# Editing a minibinder against a secreted Chaetomiaceae protein

The surface that the binder covers on this secreted Chaetomiaceae protein is built from short strands and loops, presenting tyrosine rings, aliphatic side chains and exposed backbone. Structures and effects on binding are all computed here, with no experiment behind them.

Target sequence, possibly a single domain: MYLNIPSLVTVLGLAAMASADSMAVSSNCNLYGYCRRSGQFTTANGVYSVDAAEGCRSTSVPGMIEFCVDWGRNRAHFKFQGWTGKSCLAVSSHKVLNCGPTAYCAYTEFTPVKCSW

Starting 70-residue minibinder: GPPLTKFEKKVLLFEFIHRTRREFEARGEKERHMKFVDELVEFVASLPEDITEEEYLKALEEFLEEFEKQ

The predicted pose of the binder on its target:
């Protein structure tokens, strides 16, 4: 076990790598502001499709027990089975795309932040 | 400032509609917001083609203020 050299340094390195989960969302909205929100959630183990609509729901991400998106506050949070506390994301990028005259399309990136809520 | 393009007007309009939708629905006024949007679209179509961003955003906010007095 070569990573047992000073356990504190090794633990911090592993925790930092494991906590870098992020999400990208493609949105297509009608004139009245109702949107389809298709997310791609990235973990160390893979990229998974998620429904990133407003609110909370189950996902296909292995081990995820809570997943919530708040578009009004530009943030999201999630929990994995076996981890203490929650992990938080905030919008770090929002790009509007041209998808015709009657729809609003955007690509939004959510990246890790300290949970403040 | 420079006149807005059609695309820029669309982006600003949809973002305004998103914000107002959340405010109206928080008050249980979903149908009233849909009426607001229908009227807003007609209002925006009447604005000068060479409108600037500052003028456009002001017009949107003033239209909302007048609508909410009803």
């Amino acid at each position: 076990m070569y990573l047992n050299i000073p356990s504190l340094v090794t633990v911090l390195g592993l925790a930092a790598m494991a906590s870098a989960d992020s999400m990208a969302v493609s949105s297509n909205c009608n004139l009245y502001g109702y949107c389809r929100r298709s997310g791609q959630f990235t973990t160390a183990n893979g990229v998974y499709s998620v429904d990133a609509a407003e609110g909370c729901r189950s996902t296909s991400v292995p081990g995820m027990i809570e997943f919530c998106v708040d578009w009004g506050r530009n943030r999201a949070h999630f929990k994995f089975q076996g981890w203490t506390g929650k992990s938080c994301l905030a919008v770090s990028s929002h790009k509007v795309l041209n998808c015709g005259p009657t729809a609003y399309c955007a690509y939004t990136e959510f990246t890790p932040v300290k949970c403040s809520w | 400032g420079p006149p807005l393009t059609k695309f820029e007007k669309k982006v600003l309009l949809f973002e305004f509609i998103h914000r107002t939708r959340r405010e109206f629905e928080a008050r249980g006024e979903k149908e009233r917001h849909m009426k607001f949007v229908d009227e807003l679209v007609e209002f925006v179509a009447s604005l000068p083609e060479d409108i600037t961003e500052e003028e456009y955003l002001k017009a949107l906010e003033e239209f909302l203020e007048e609508f909410e007095k009803q």

The binder's first helix runs along target Cys29 to Tyr34 and Val96 to Tyr104, while its second meets target Leu31 and Tyr32. Each design edits the incumbent, the best binder so far, and is compared with it.

## Phenylalanine 7 to asparagine, lysine 10 to methionine, methionine 34 to lysine

This variant is predicted to bind less avidly than the incumbent. It cannot be placed reliably, so only the old contacts offer clues. Phe7 lay against target Leu97 and Asn98, Met34 against target Tyr32, and Lys10 hydrogen-bonded to the backbone of target Gly100 and Ala103, which a methionine side chain cannot do.

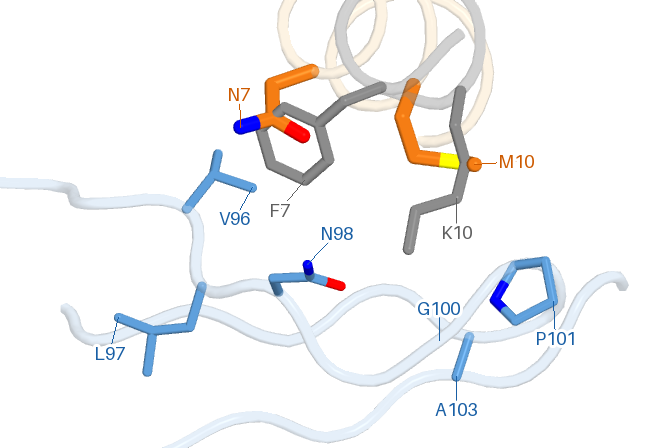
Edits to methionine 10 and asparagine 7 near target Leu97, Asn98, Gly100 and Ala103, with old side chains gray, new ones orange and target residues blue. The close-ups each come from a single predicted structure, whose polar contacts are dashed; the description keeps to bonds found in a majority of the models.

## Phenylalanine 7 to glutamine, isoleucine 17 to phenylalanine, arginine 22 to methionine

These edits give reduced predicted binding, again without a trustworthy pose. Ile17 sat against target Leu31 and Tyr32, and Arg22 against target Gly72. A ring at 17 may be too bulky, but the edits cannot be separated.

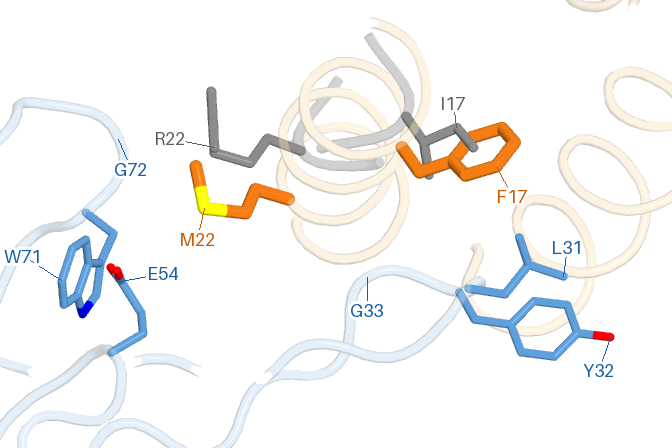
Edits to phenylalanine 17 and methionine 22 near target Leu31, Tyr32 and Gly72.

## Phenylalanine 7 to glutamine, histidine 18 to phenylalanine, glutamate 25 to methionine

The binder bearing these edits is expected to stick far better and becomes the incumbent. Phe18 keeps histidine's contacts with target Cys29 and Gly33 and adds Cys35 and Tyr104, plausibly burying more nonpolar surface. Gln7 retains only target Asn98, and Met25 gives up a hydrogen bond to target Tyr34. Binder Glu15 and Arg21 also lose hydrogen bonds. No edit can take sole credit.

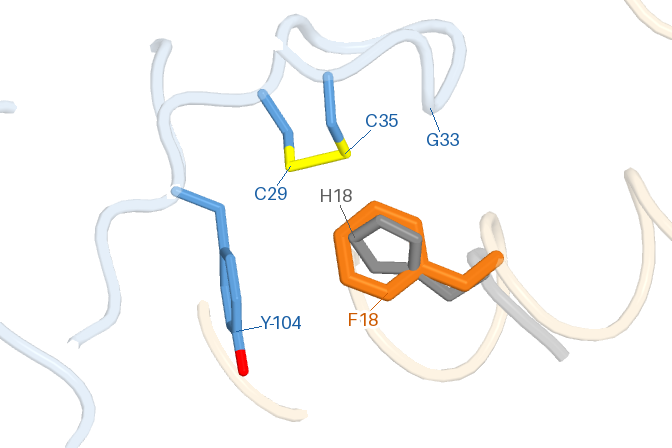
Histidine 18 to phenylalanine, with target Cys29, Gly33, Cys35 and Tyr104.

## Phenylalanine 18 to threonine, arginine 21 to glycine

The Thr18 and Gly21 variant is predicted to bind far less avidly. Its pose is uncertain. Threonine has little of the ring's reach, and glycine removes the side chain lying along target Gly33 and Tyr34 and may loosen the helix.

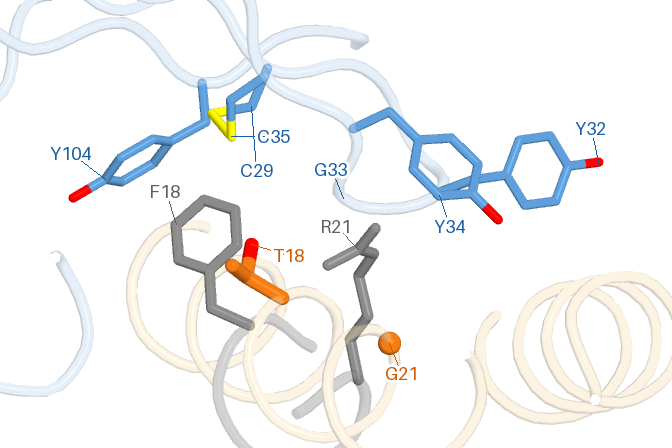
Edits to threonine 18 and glycine 21 near target Cys29, Gly33, Tyr34 and Tyr104.

## Phenylalanine 14 to methionine, phenylalanine 18 to asparagine

Modelled binding is greatly reduced, and no dependable placement emerges. Phe14 bridged target Asn30 and Leu31 on one side and Thr102 to Tyr104 on the other. Removing it together with the neighboring Phe18 ring probably hollows out the interface.

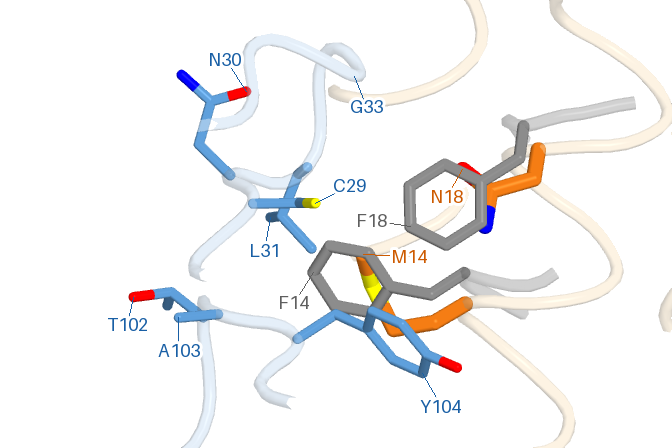
Edits to methionine 14 and asparagine 18 near target Asn30, Leu31 and Tyr104.

## Lysine 10 to isoleucine, arginine 21 to isoleucine

The binder bearing both isoleucines is predicted to stick far worse. Ile10 still touches target Pro101 but cannot supply lysine's hydrogen bonds to the loop. Ile21 keeps target Tyr34 and loses Gly33. Short, branched side chains seem poorly suited to reaching this backbone.

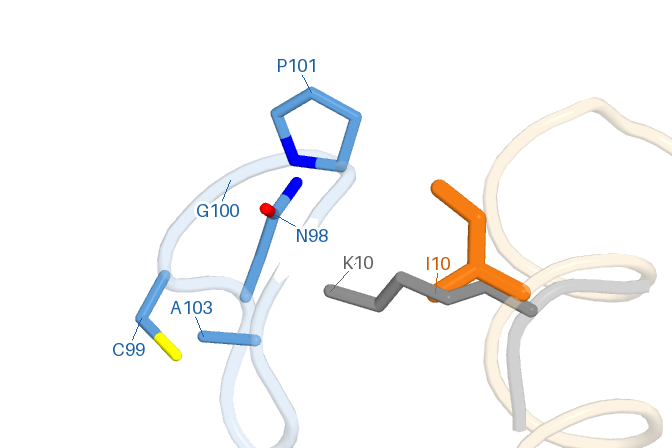
Lysine 10 to isoleucine, with target Gly100, Pro101 and Ala103.

## Glutamine 7 to glutamate, phenylalanine 14 to leucine

The Glu7 and Leu14 variant is expected to bind far less avidly. With no reliable pose, the cause is unclear: leucine may underfill the site of Phe14, or the new charge may sit badly beside target Asn98.

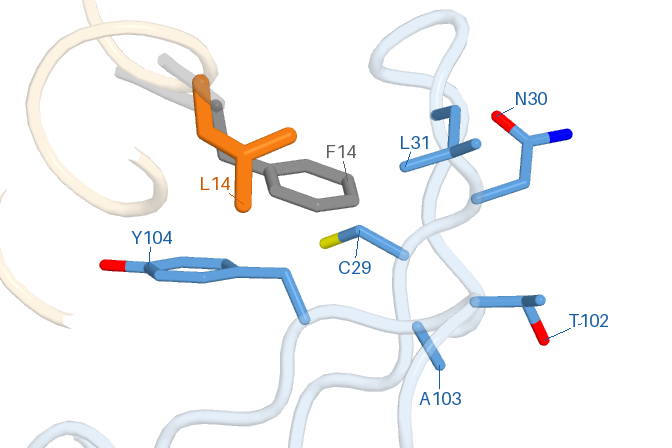
Phenylalanine 14 to leucine, with target Asn30, Leu31, Ala103 and Tyr104.

## Arginine 21 to lysine

This edit improves predicted binding and is carried forward. Lysine keeps arginine's contacts with target Gly33 and Tyr34 and restores the hydrogen bond to the Gly33 backbone that the starting design had. Its compact amine may reach that carbonyl more easily in this setting.

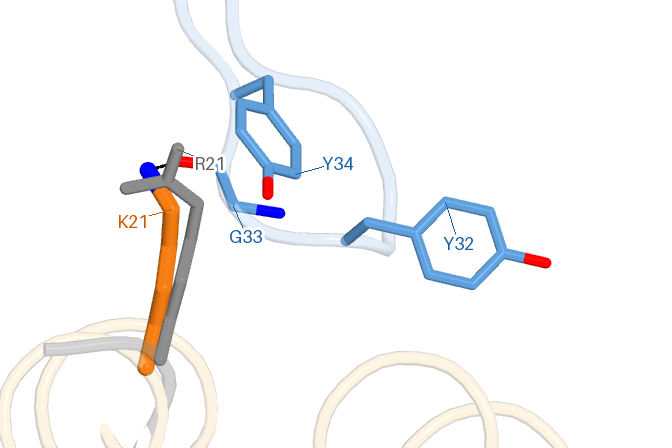
Arginine 21 to lysine, with target Tyr32, Gly33 and Tyr34.

## Isoleucine 17 to glycine, lysine 21 to phenylalanine

The binder bearing Gly17 and Phe21 is expected to stick worse. Glycine abandons target Leu31 and Tyr32, while phenylalanine covers target Gly33 and Tyr34 without a hydrogen bond. Gains elsewhere, including a bond from binder Glu15 to target Tyr104, apparently do not compensate.

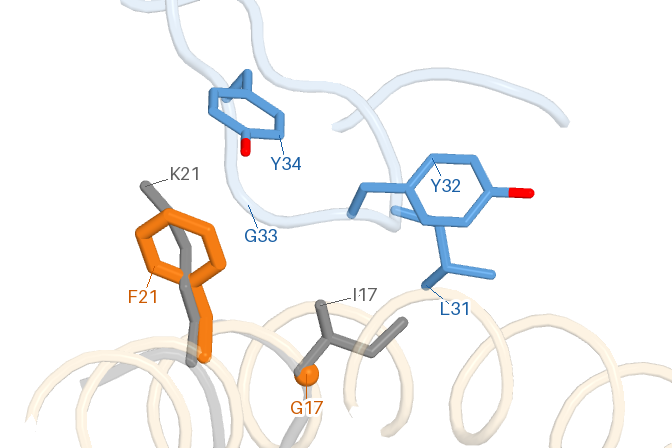
Edits to phenylalanine 21 and glycine 17 beside target Leu31 to Tyr34.

## Lysine 30 to isoleucine, histidine 33 to methionine, aspartate 38 to tyrosine

This second-helix variant is predicted to bind far less avidly. Binder positions 30 and 33 lose contacts that were only marginal. Asp38, however, accepted a hydrogen bond from target Tyr32, which the bulky Tyr38 merely grazes. Binder Ile17 also leaves target Leu31 and Tyr32, suggesting that the fit around this loop is disturbed.

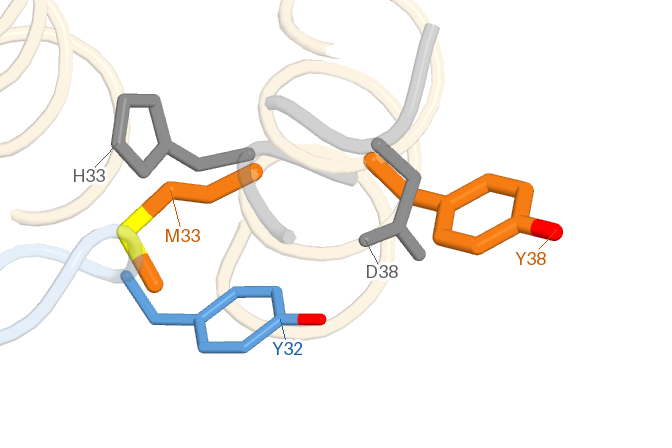
Edits to tyrosine 38 and methionine 33 near target Tyr32.

## Glutamine 7 to phenylalanine, phenylalanine 18 to glutamine

This exchange improves modelled binding and gives the new incumbent. Phe7 regains target Leu97, a natural partner for a nonpolar ring, whereas Gln18 keeps only target Tyr104. Binder Val11 now meets target Val96, and Glu15 hydrogen-bonds to Tyr104. A ring at 18 is thus dispensable here, although either edit could drive the gain.

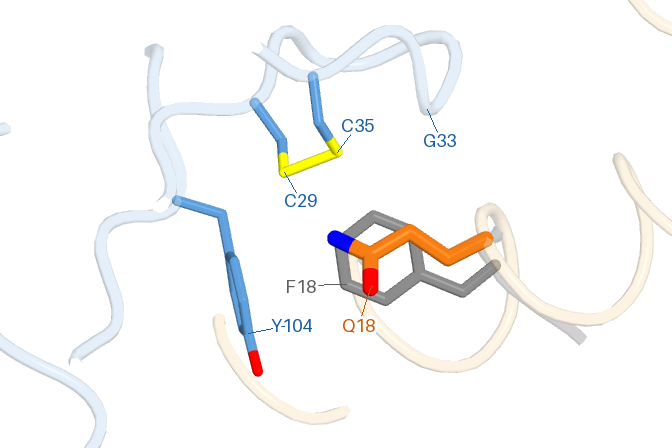
Phenylalanine 18 to glutamine, with target Cys29, Gly33, Cys35 and Tyr104.

## Isoleucine 17 to leucine, glutamine 18 to serine, lysine 30 to methionine

The binder bearing these edits is predicted to stick far worse. Leu17 holds target Leu31 but loses Tyr32, and Ser18 appears too short to reach target Tyr104. Binder Glu15 also releases that tyrosine. Met30, like the lysine, only brushes target Tyr34.

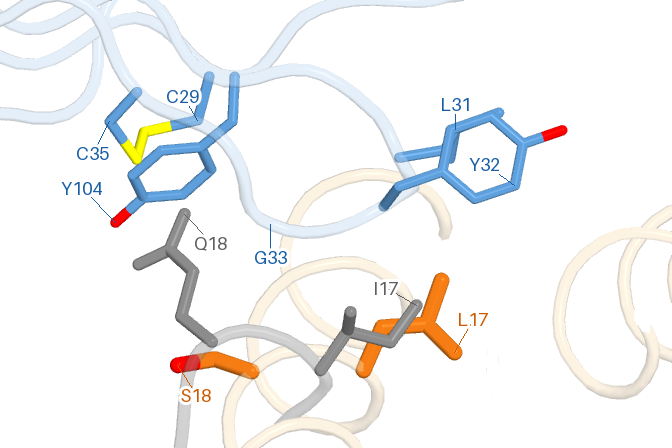
Edits to leucine 17 and serine 18 near target Leu31, Tyr32 and Tyr104.

## Lysine 10 to glutamate

The Glu10 variant is expected to bind far less avidly. The hydrogen bonds to target Gly100 and Ala103 vanish, as does contact with Pro101, and binder Phe14 slips off target Asn30 and Leu31. Backbone carbonyls need a donor, which a carboxylate cannot provide, so lysine probably anchors this part of the helix.

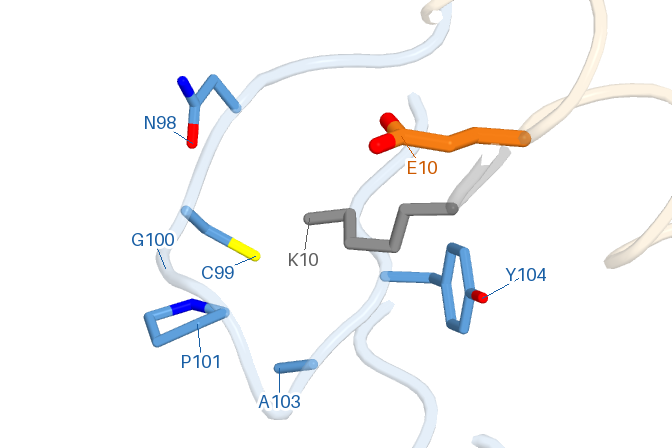
Lysine 10 to glutamate, with target Gly100, Pro101, Ala103 and Tyr104.

## Glutamine 18 to arginine, methionine 34 to valine

Predicted binding falls sharply. Arg18 trades target Tyr104 for Cys35 and comes close to target Arg37, where like charges may repel. Binder Val34 still touches target Tyr32, but Lys21 loses its backbone hydrogen bond.

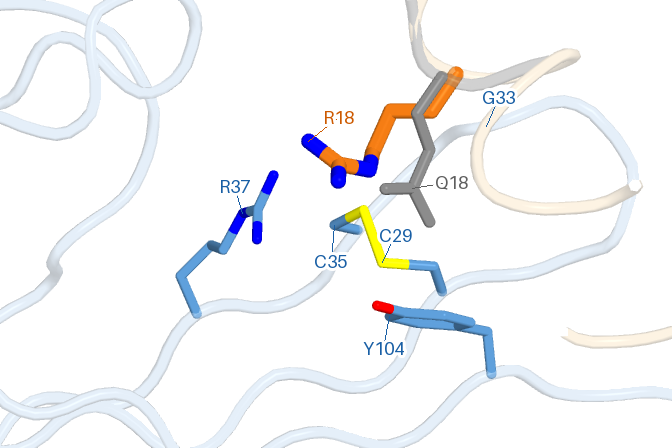
Glutamine 18 to arginine, with target Cys35, Arg37 and Tyr104.

## Phenylalanine 7 to methionine, histidine 33 to methionine

The binder bearing both methionines is expected to stick far worse. Met7 swaps target Leu97 for Val96, and Met33 gains target Tyr34. Binder Lys10 loses target Pro101, and Glu15 its bond to Tyr104, hinting that the first helix has shifted.

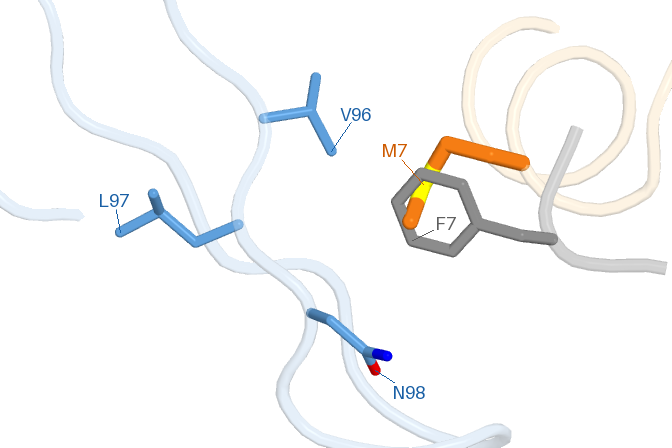
Phenylalanine 7 to methionine, with target Val96, Leu97 and Asn98.

## Phenylalanine 14 to isoleucine

The Ile14 variant is predicted to bind far less avidly. It keeps target Leu31 and Tyr104 but loses Asn30, Thr102 and Ala103, and binder Lys21 no longer bonds to target Gly33. This lone edit suggests that the site needs the ring's breadth as well as its hydrophobicity, consistent with the methionine and leucine designs.

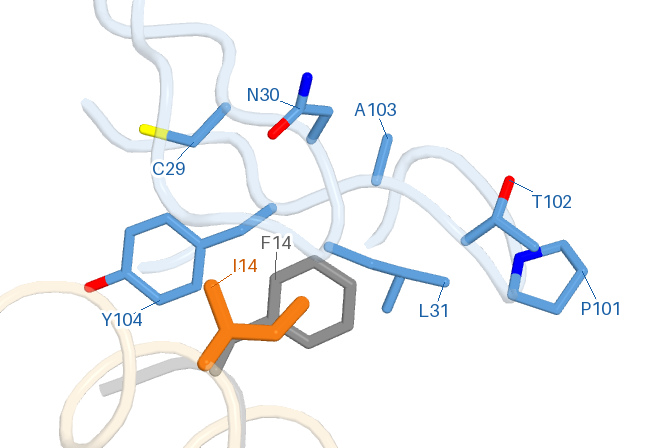
Phenylalanine 14 to isoleucine, with target Asn30, Leu31, Thr102, Ala103 and Tyr104.

## Glutamate 15 to aspartate, lysine 21 to leucine, lysine 30 to isoleucine

Computed binding is much reduced. The shorter Asp15 fails to reach target Tyr104, and Leu21 rests against target Gly33 and Tyr34 without a donor for the backbone. Binder Ile30 remains peripheral, while Phe7 drifts off target Leu97 and Asn98. The lost hydrogen bonds may both contribute.

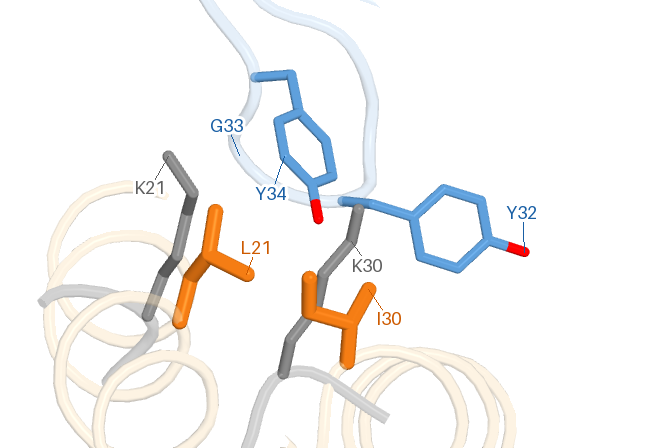
Edits to leucine 21 and isoleucine 30 near target Tyr32, Gly33 and Tyr34.

## What the target wants from a binder

The best design overall carries histidine 18 to glutamine, arginine 21 to lysine and glutamate 25 to methionine, with Phe7 restored. It is predicted to bind far better than the start, with a confidently modelled interface.

Final sequence: GPPLTKFEKKVLLFEFIQRTKREFMARGEKERHMKFVDELVEFVASLPEDITEEEYLKALEEFLEEFEKQ

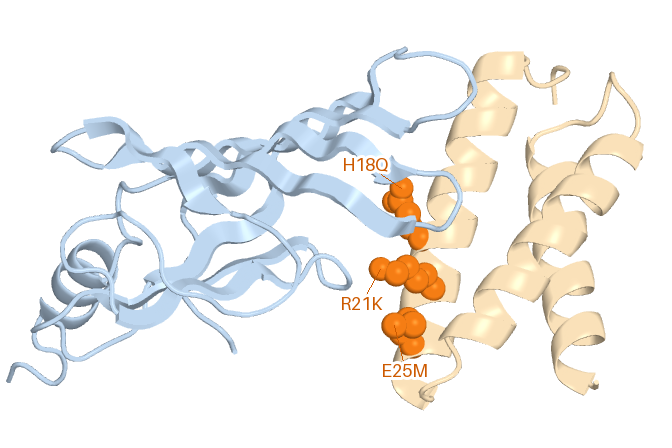
The final complex, with the target pale blue, the binder pale orange and side chains that differ from the start as orange spheres.

The predictions favor a broad aromatic ring at binder position 14, between target Leu31 and Tyr104, and lysines at 10 and 21 to donate hydrogen bonds to target backbone. Single edits support these choices.

Evidence from combined edits is less direct. It favors Phe7 against target Leu97, Glu15 and Gln18 at target Tyr104, and Ile17 and Asp38 around target Tyr32. The predictions argue against smaller aliphatic residues at 14, acidic or nonpolar ones at 10, nonpolar ones at 21, and short or positively charged side chains at 18.